Editing a nanobody against a bacterial ABM domain-containing protein

A tryptophan on a beta strand stands out in this site on a bacterial ABM domain-containing protein, because most of its neighbours are charged or polar. The binder is a nanobody of 124 residues. All structures and binding effects described here come from computation rather than measurement.

Target sequence: MAYTYVWEYLVAPDKVGLFQRGYGPSGEWAELFRRAPGYLRTELHRDLSNPLRFLTVDYWQSRGDWEAFRARFSSEFEELDARGEKLTTRETEIGRFELAE

Starting nanobody: DVQLVESGGGLVHPGGSLRLSCAASGRTDITHSMGWFRQAPGKDREFVAAIRLSRGTTYYADSVQGRFTISRDNDKNSVYLQMNSLKPEDTAVYYCAASLTKTPSAKQGEYDYWGRGTQVTVSS

Co-folded model of the target and the binder:
Amino acid sequence: MAYTYVWEYLVAPDKVGLFQRGYGPSGEWAELFRRAPGYLRTELHRDLSNPLRFLTVDYWQSRGDWEAFRARFSSEFEELDARGEKLTTRETEIGRFELAE
Amino acid sequence: DVQLVESGGGLVHPGGSLRLSCAASGRTDITHSMGWFRQAPGKDREFVAAIRLSRGTTYYADSVQGRFTISRDNDKNSVYLQMNSLKPEDTAVYYCAASLTKTPSAKQGEYDYWGRGTQVTVSS
Repeated sequence: MAYTYVWEYLVAPDKVGLFQRGYGPSGEWAELFRRAPGYLRTELHRDLSNPLRFLTVDYWQSRGDWEAFRARFSSEFEELDARGEKLTTRETEIGRFELAE
Repeated sequence: DVQLVESGGGLVHPGGSLRLSCAASGRTDITHSMGWFRQAPGKDREFVAAIRLSRGTTYYADSVQGRFTISRDNDKNSVYLQMNSLKPEDTAVYYCAASLTKTPSAKQGEYDYWGRGTQVTVSS
């Protein structure tokens, strides 16, 4: 069962370009995720009413694949997370989802 | 479904110290920041301190800056509030709160889960 999670970001006004490059489907996050079995894709969405507000949506073949990635690539994850924190003013987990049929 | 249980409250003299603990259980993987608020009788609940759980970044109310220290132990799913140089105006019920947001916040509406509170009384 496909596993998906969604995060909301408010981005610092002068960091939008850096954020989009790093968090988009061809960015550093997606590149890290692609090293793990079961990663499918990342989407980056910008709020039409607030150009500083973004959602990321990450897709995995299973929750187990996501958990294995987090265990195996812990150091790389934390390094990217620390750099990303400098680009944002707010980071909120919206939710975790499975494909509904 | 996160449960928060505070402990460590009590009666102390002015100038004394107390250490509050807050243990989180249940779906603790969805909590990204935690904080302490307090409410004295007849007053609104007010912010005390908050911490980002991933990196330990802290934020304090001006009234406690330099006297109180928030910390966390992620292995125990717990946060602590070390309260030094206590004053009678610190007398309140202290509440632990947890949020889905990583950024520490002074706004009580940003917190999704709350404990039942622990009484701190500072008196001669």

Numbering runs sequentially along each chain, not by an antibody scheme. At the start, the nanobody's CDR1 loop meets target Trp7, Arg63, Glu93 and Arg96. CDR2 faces an acidic target helix carrying Glu78, Asp81 and Glu85, while CDR3 runs along the target strand from Arg90 to Glu93. Each variant makes one edit to the best nanobody so far, called the reference.

S54V replaces a CDR2 serine that has no lasting contact with the target. The edit is predicted to impair binding, so it is dropped. The valine variant has no reliable modelled pose, and the contacts do not explain the loss.

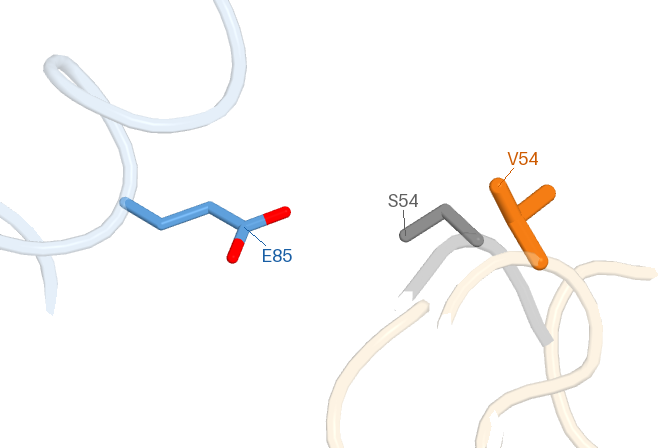
S54V near target Glu85, with the old side chain gray, the new one orange and target residues blue. In every panel, a dashed line is a polar contact in that particular model; the text counts only contacts that most of the models share.

K102R changes a CDR3 lysine that rests against target Trp7 and Glu91, forms salt bridges with Asp81 and Glu91, and pairs with the Glu91 backbone. In this variant, predicted recognition of the target is about equal to that of the reference, which stays. Arginine keeps all these contacts, suggesting that either long, positive side chain fits.

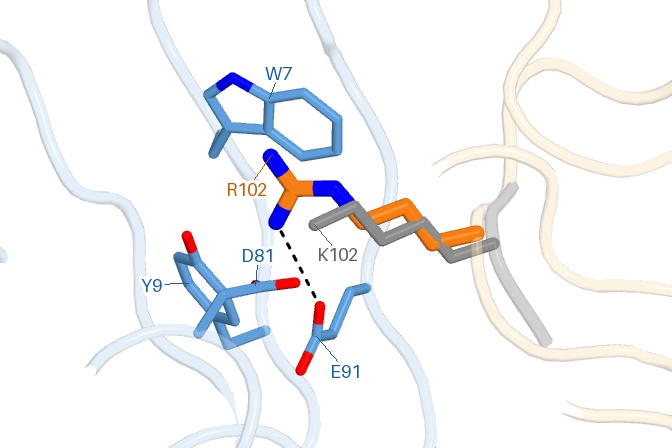
K102R with target Trp7, Tyr9, Asp81 and Glu91.

H32W enlarges a CDR1 histidine that lies against target Trp7 and hydrogen-bonds to Glu93. Under this edit, computed affinity moves downward, and histidine is retained. The variant cannot be placed with confidence, so the cause is uncertain.

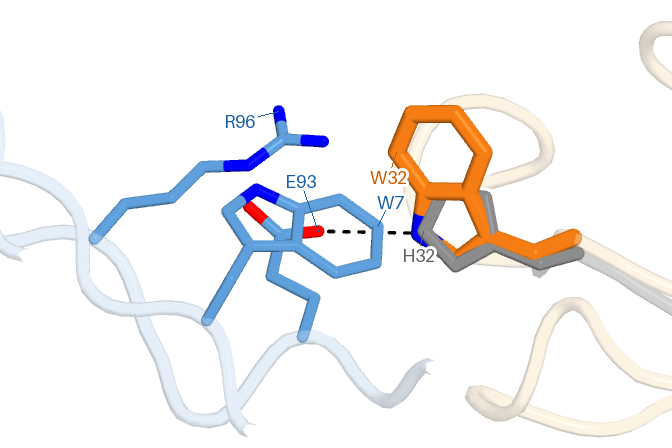
H32W with target Trp7, Glu93 and Arg96.

H32Y puts a phenol ring in place of the same histidine beside target Trp7 and Glu93. Swapped into the reference, it severely impairs modelled binding and is discarded. Again no dependable pose emerges. Larger rings may be hard to accommodate in this reference's arrangement.

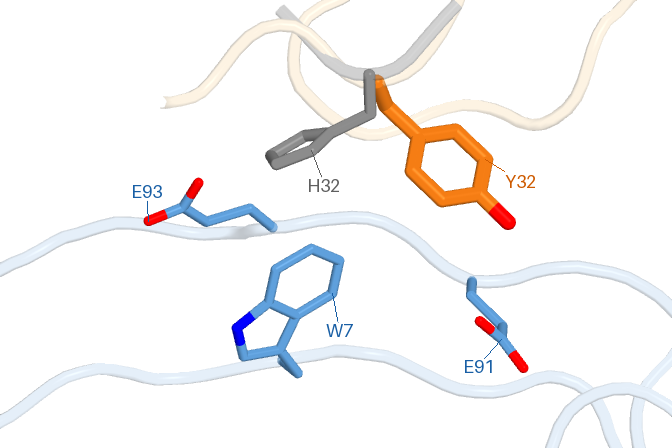
H32Y laid onto the earlier design's pose, with target Trp7, Glu91 and Glu93.

R52K alters a CDR2 arginine that leans on target Glu85 and forms salt bridges with it and Glu91. Once lysine is introduced, the predicted interaction weakens sharply, so arginine stays. The new pose is unresolved, but because charge is conserved, arginine's reach or its broad, hydrogen-bonding guanidinium group probably matters.

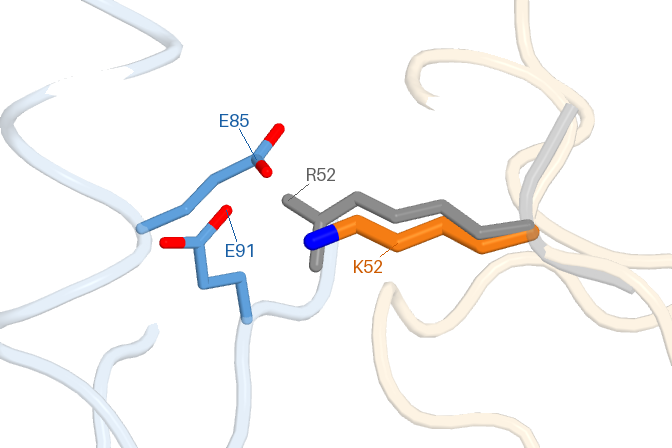
R52K laid onto the earlier design's pose, with target Glu85 and Glu91.

T101R replaces a CDR3 threonine that touches target Arg90 and hydrogen-bonds to Thr92. Relative to the reference, it seems to disfavor complex formation in the model and is not kept. The arginine contacts both residues but brings its charge close to target Arg90, a likely source of repulsion. Binder Arg52 also loses its salt bridge to target Glu91.

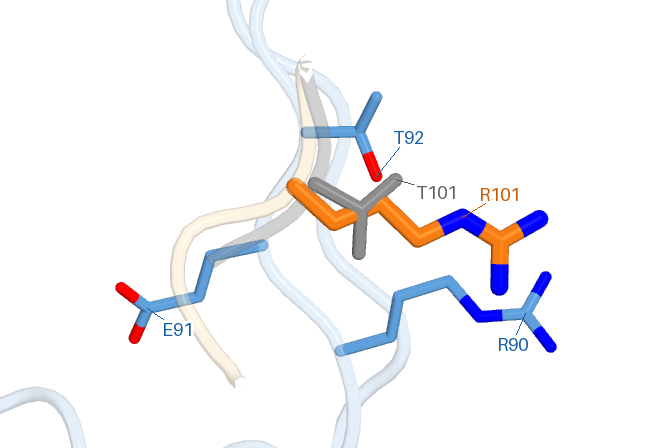
T101R with target Arg90, Glu91 and Thr92.

T101K exchanges that threonine, next to target Arg90 and Thr92, for lysine. This edit greatly impairs predicted binding and is also dropped. Repulsion from target Arg90 is again plausible, though there is no trustworthy pose to show it.

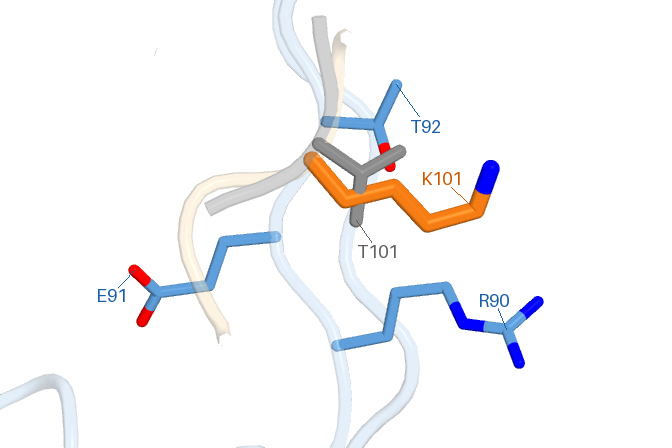
T101K with target Arg90, Glu91 and Thr92.

R55S shortens a CDR2 arginine that forms salt bridges with target Glu78, Asp81 and Glu85 and sits against Asp81 and Ala82. In this variant, predicted recognition is improved, and it becomes the reference. Serine keeps the packing without the salt bridges. Binder Ser54 and Thr57 gain hydrogen bonds to target Asp81 and Glu85 respectively, while binder Leu100 and Thr101 lose theirs to the strand. A smaller residue may let CDR2 settle better against the helix.

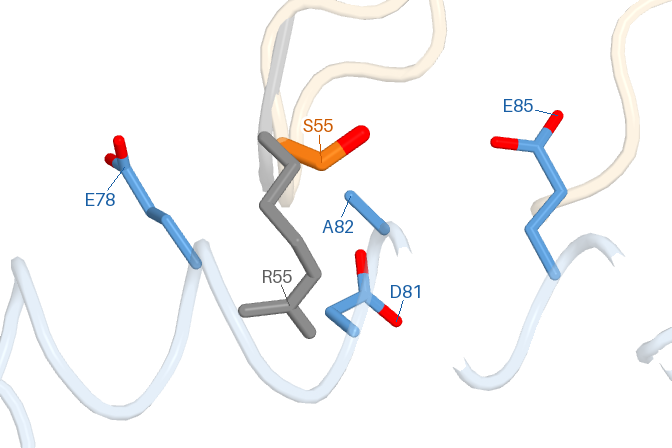
R55S with the old binder laid onto the new pose, beside target Glu78, Asp81, Ala82 and Glu85.

T57F replaces the CDR2 threonine that now touches and hydrogen-bonds to target Glu85. Under this edit, computed affinity falls steeply, and threonine remains. The ring only grazes Glu85, and binder framework residue Arg72 loses a salt bridge to target Glu78, although the strand hydrogen bonds return. A bulky nonpolar group probably unsettles the fit against the acidic helix.

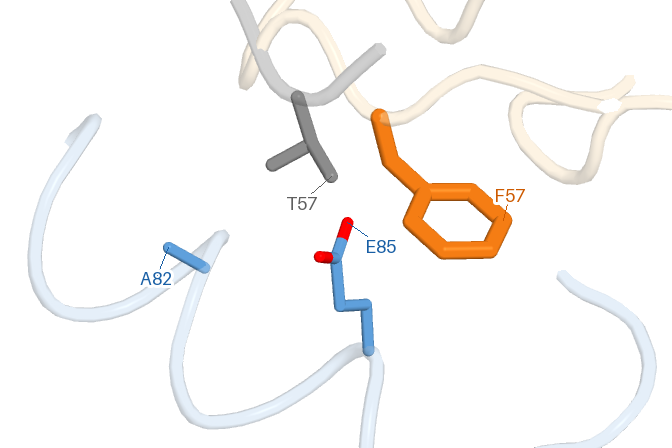
T57F with target Ala82 and Glu85.

R52Q neutralizes the arginine that, in this reference, pairs with target Asp81, Glu85 and Glu91. Swapped in, glutamine strongly impairs predicted binding and is rejected. No clear pose results, but losing a side chain that links these carboxylates is a likely cause.

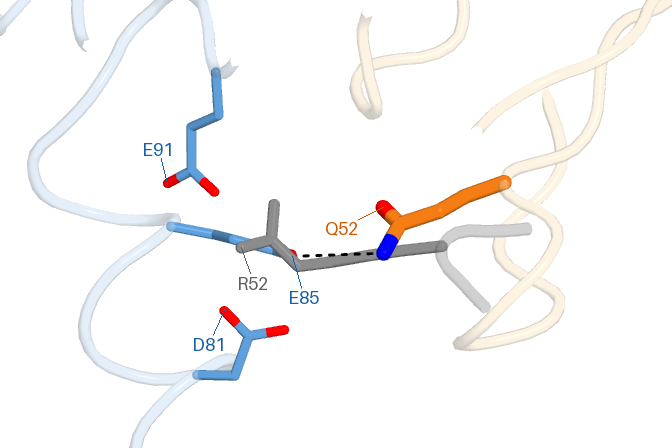
R52Q with target Asp81, Glu85 and Glu91.

S54H changes the serine that now hydrogen-bonds to target Asp81. Once histidine is introduced, the modelled interaction weakens, and the reference stands. The ring rests on target Phe77 instead of making that bond. Together with the valine result, this suggests that a small polar residue suits the position.

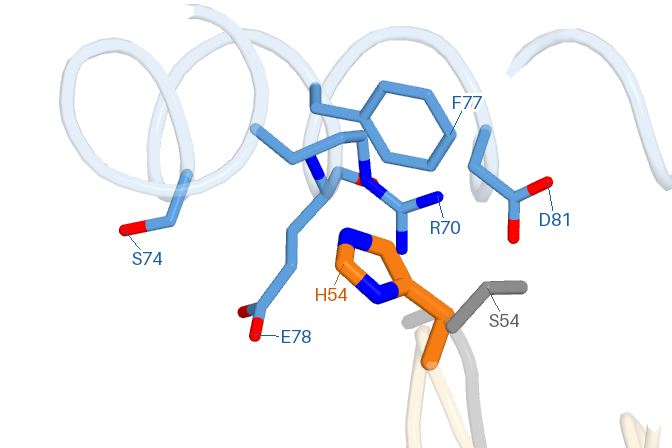
S54H with target Arg70, Ser74, Phe77, Glu78 and Asp81.

D29Y replaces a CDR1 aspartate that forms salt bridges with target Arg63 and Arg96, and also meets Arg96 through packing and a backbone hydrogen bond. Relative to the reference, it seems to leave predicted complex formation about the same, so aspartate stays. Tyrosine preserves the packing and backbone bond, implying that the salt bridges are dispensable.

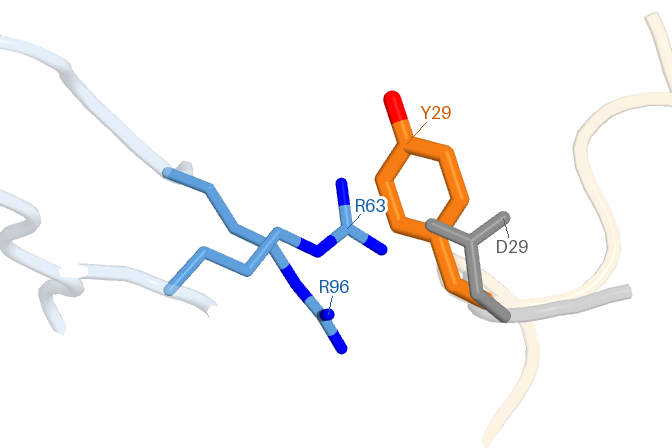
D29Y with target Arg63 and Arg96.

T101G removes the CDR3 side chain that still lies against target Arg90. The edit is expected to impair binding severely and is set aside. The pose is uncertain, but glycine may both sacrifice packing and loosen the loop.

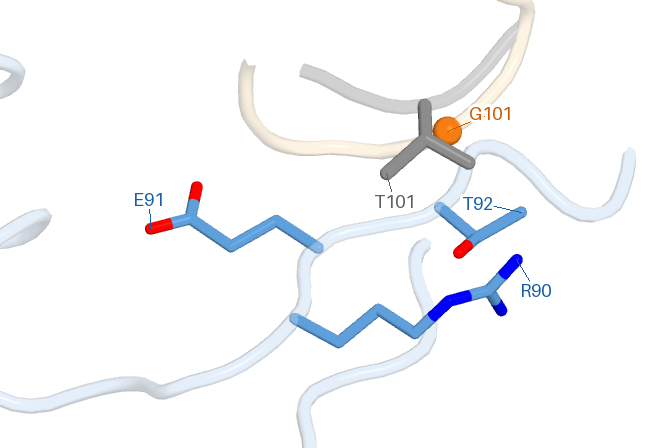
T101G laid onto the earlier design's pose, with target Arg90, Glu91 and Thr92.

T103V changes a CDR3 threonine that hydrogen-bonds to the backbone of target Glu91. In this variant, computed recognition is poorer than in the reference, which is retained. Valine touches target Arg90 and Glu91 without that bond, and binder Asp29 loses its salt bridges. Since the two side chains are similar in shape, the hydroxyl probably matters.

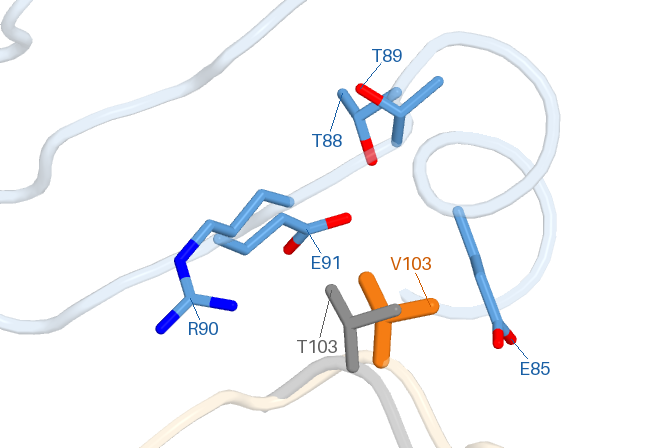
T103V with target Glu85, Thr88, Thr89, Arg90 and Glu91.

R52I puts a branched hydrocarbon in place of the arginine bridging target Asp81, Glu85 and Glu91. Predicted affinity moves downward, and the edit is not kept. Isoleucine loses the salt bridges but still contacts Glu85, while binder Lys102 gains a bridge to target Glu91. These contacts may explain why the loss is milder than with glutamine.

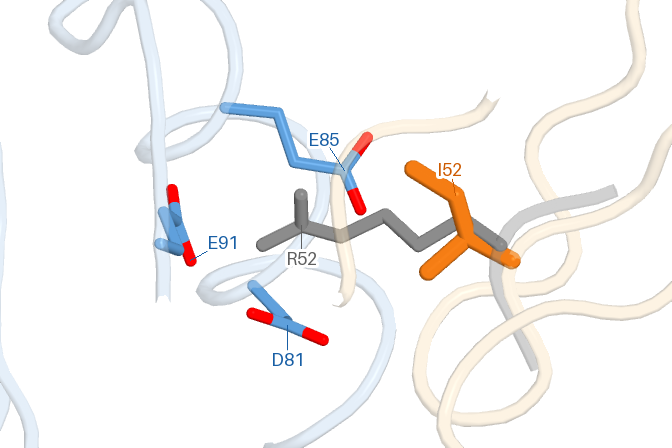
R52I with target Asp81, Glu85 and Glu91.

R52K returns, now alongside binder Ser55, replacing the arginine among those same target carboxylates. Swapped into this reference, it greatly impairs modelled binding, and arginine stays. As before, no convincing pose appears, and positive charge alone seems insufficient.

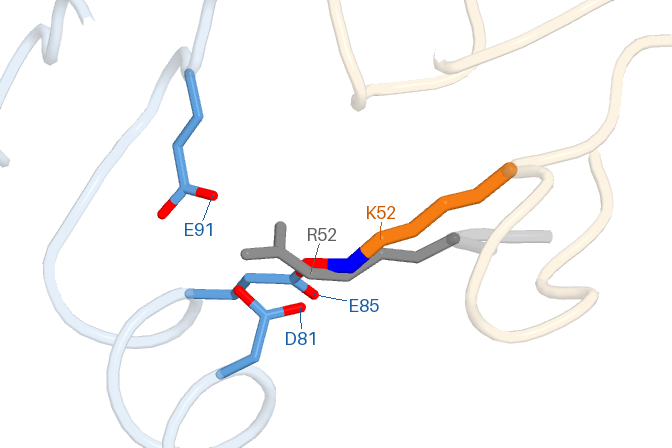
R52K with target Asp81, Glu85 and Glu91.

H32W also returns alongside Ser55, where the histidine touches target Trp7 and Glu93 and hydrogen-bonds to the latter. Once tryptophan is introduced, the predicted interaction strengthens, and the edit is carried forward. The indole lies against both residues without the hydrogen bond, and binder Tyr59 gains contact with target Glu85. Only R55S separates this variant from the earlier H32W, so altered seating of CDR2 may make room for the ring. An edit's effect can depend on a residue in another loop.

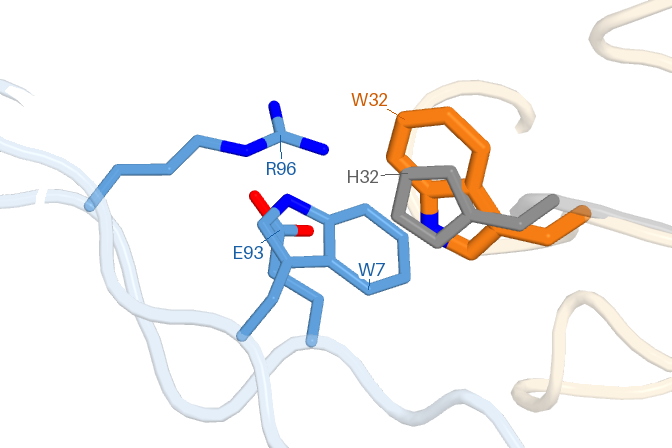
H32W with target Trp7, Glu93 and Arg96.

The best design overall combines R55S and H32W. It is predicted to bind far better than the start, with moderate confidence in its modelled interface.

Final nanobody: DVQLVESGGGLVHPGGSLRLSCAASGRTDITWSMGWFRQAPGKDREFVAAIRLSSGTTYYADSVQGRFTISRDNDKNSVYLQMNSLKPEDTAVYYCAASLTKTPSAKQGEYDYWGRGTQVTVSS

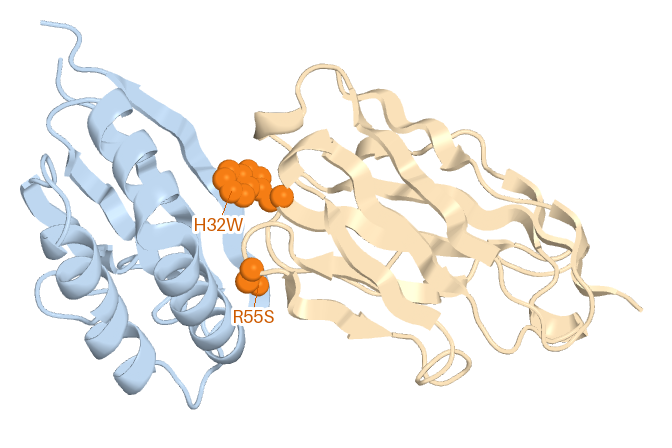
The final complex, with the target pale blue, the binder pale orange and the side chains changed by H32W and R55S as orange spheres.

Against the target's acidic patch, the predictions favor arginine at binder position 52, reaching target Asp81, Glu85 and Glu91, with small polar residues at binder positions 54, 55 and 57. Binder Tyr59 and Arg72 add contacts to target Glu85 and Glu78, though neither was edited. Beside target Trp7, they favor a long positive side chain at binder position 102 and tryptophan at 32, provided serine occupies 55.

Along the target strand, they favor threonine at binder positions 101 and 103, while binder Glu110 pairs with target Arg90. Binder position 29 tolerates losing its charge to tyrosine. The predictions argue against replacing binder Arg52, enlarging positions 54 or 57, removing the hydroxyl at 103, or placing glycine or a positive charge at 101. They also disfavor tyrosine at 32, which was tried only with arginine at 55.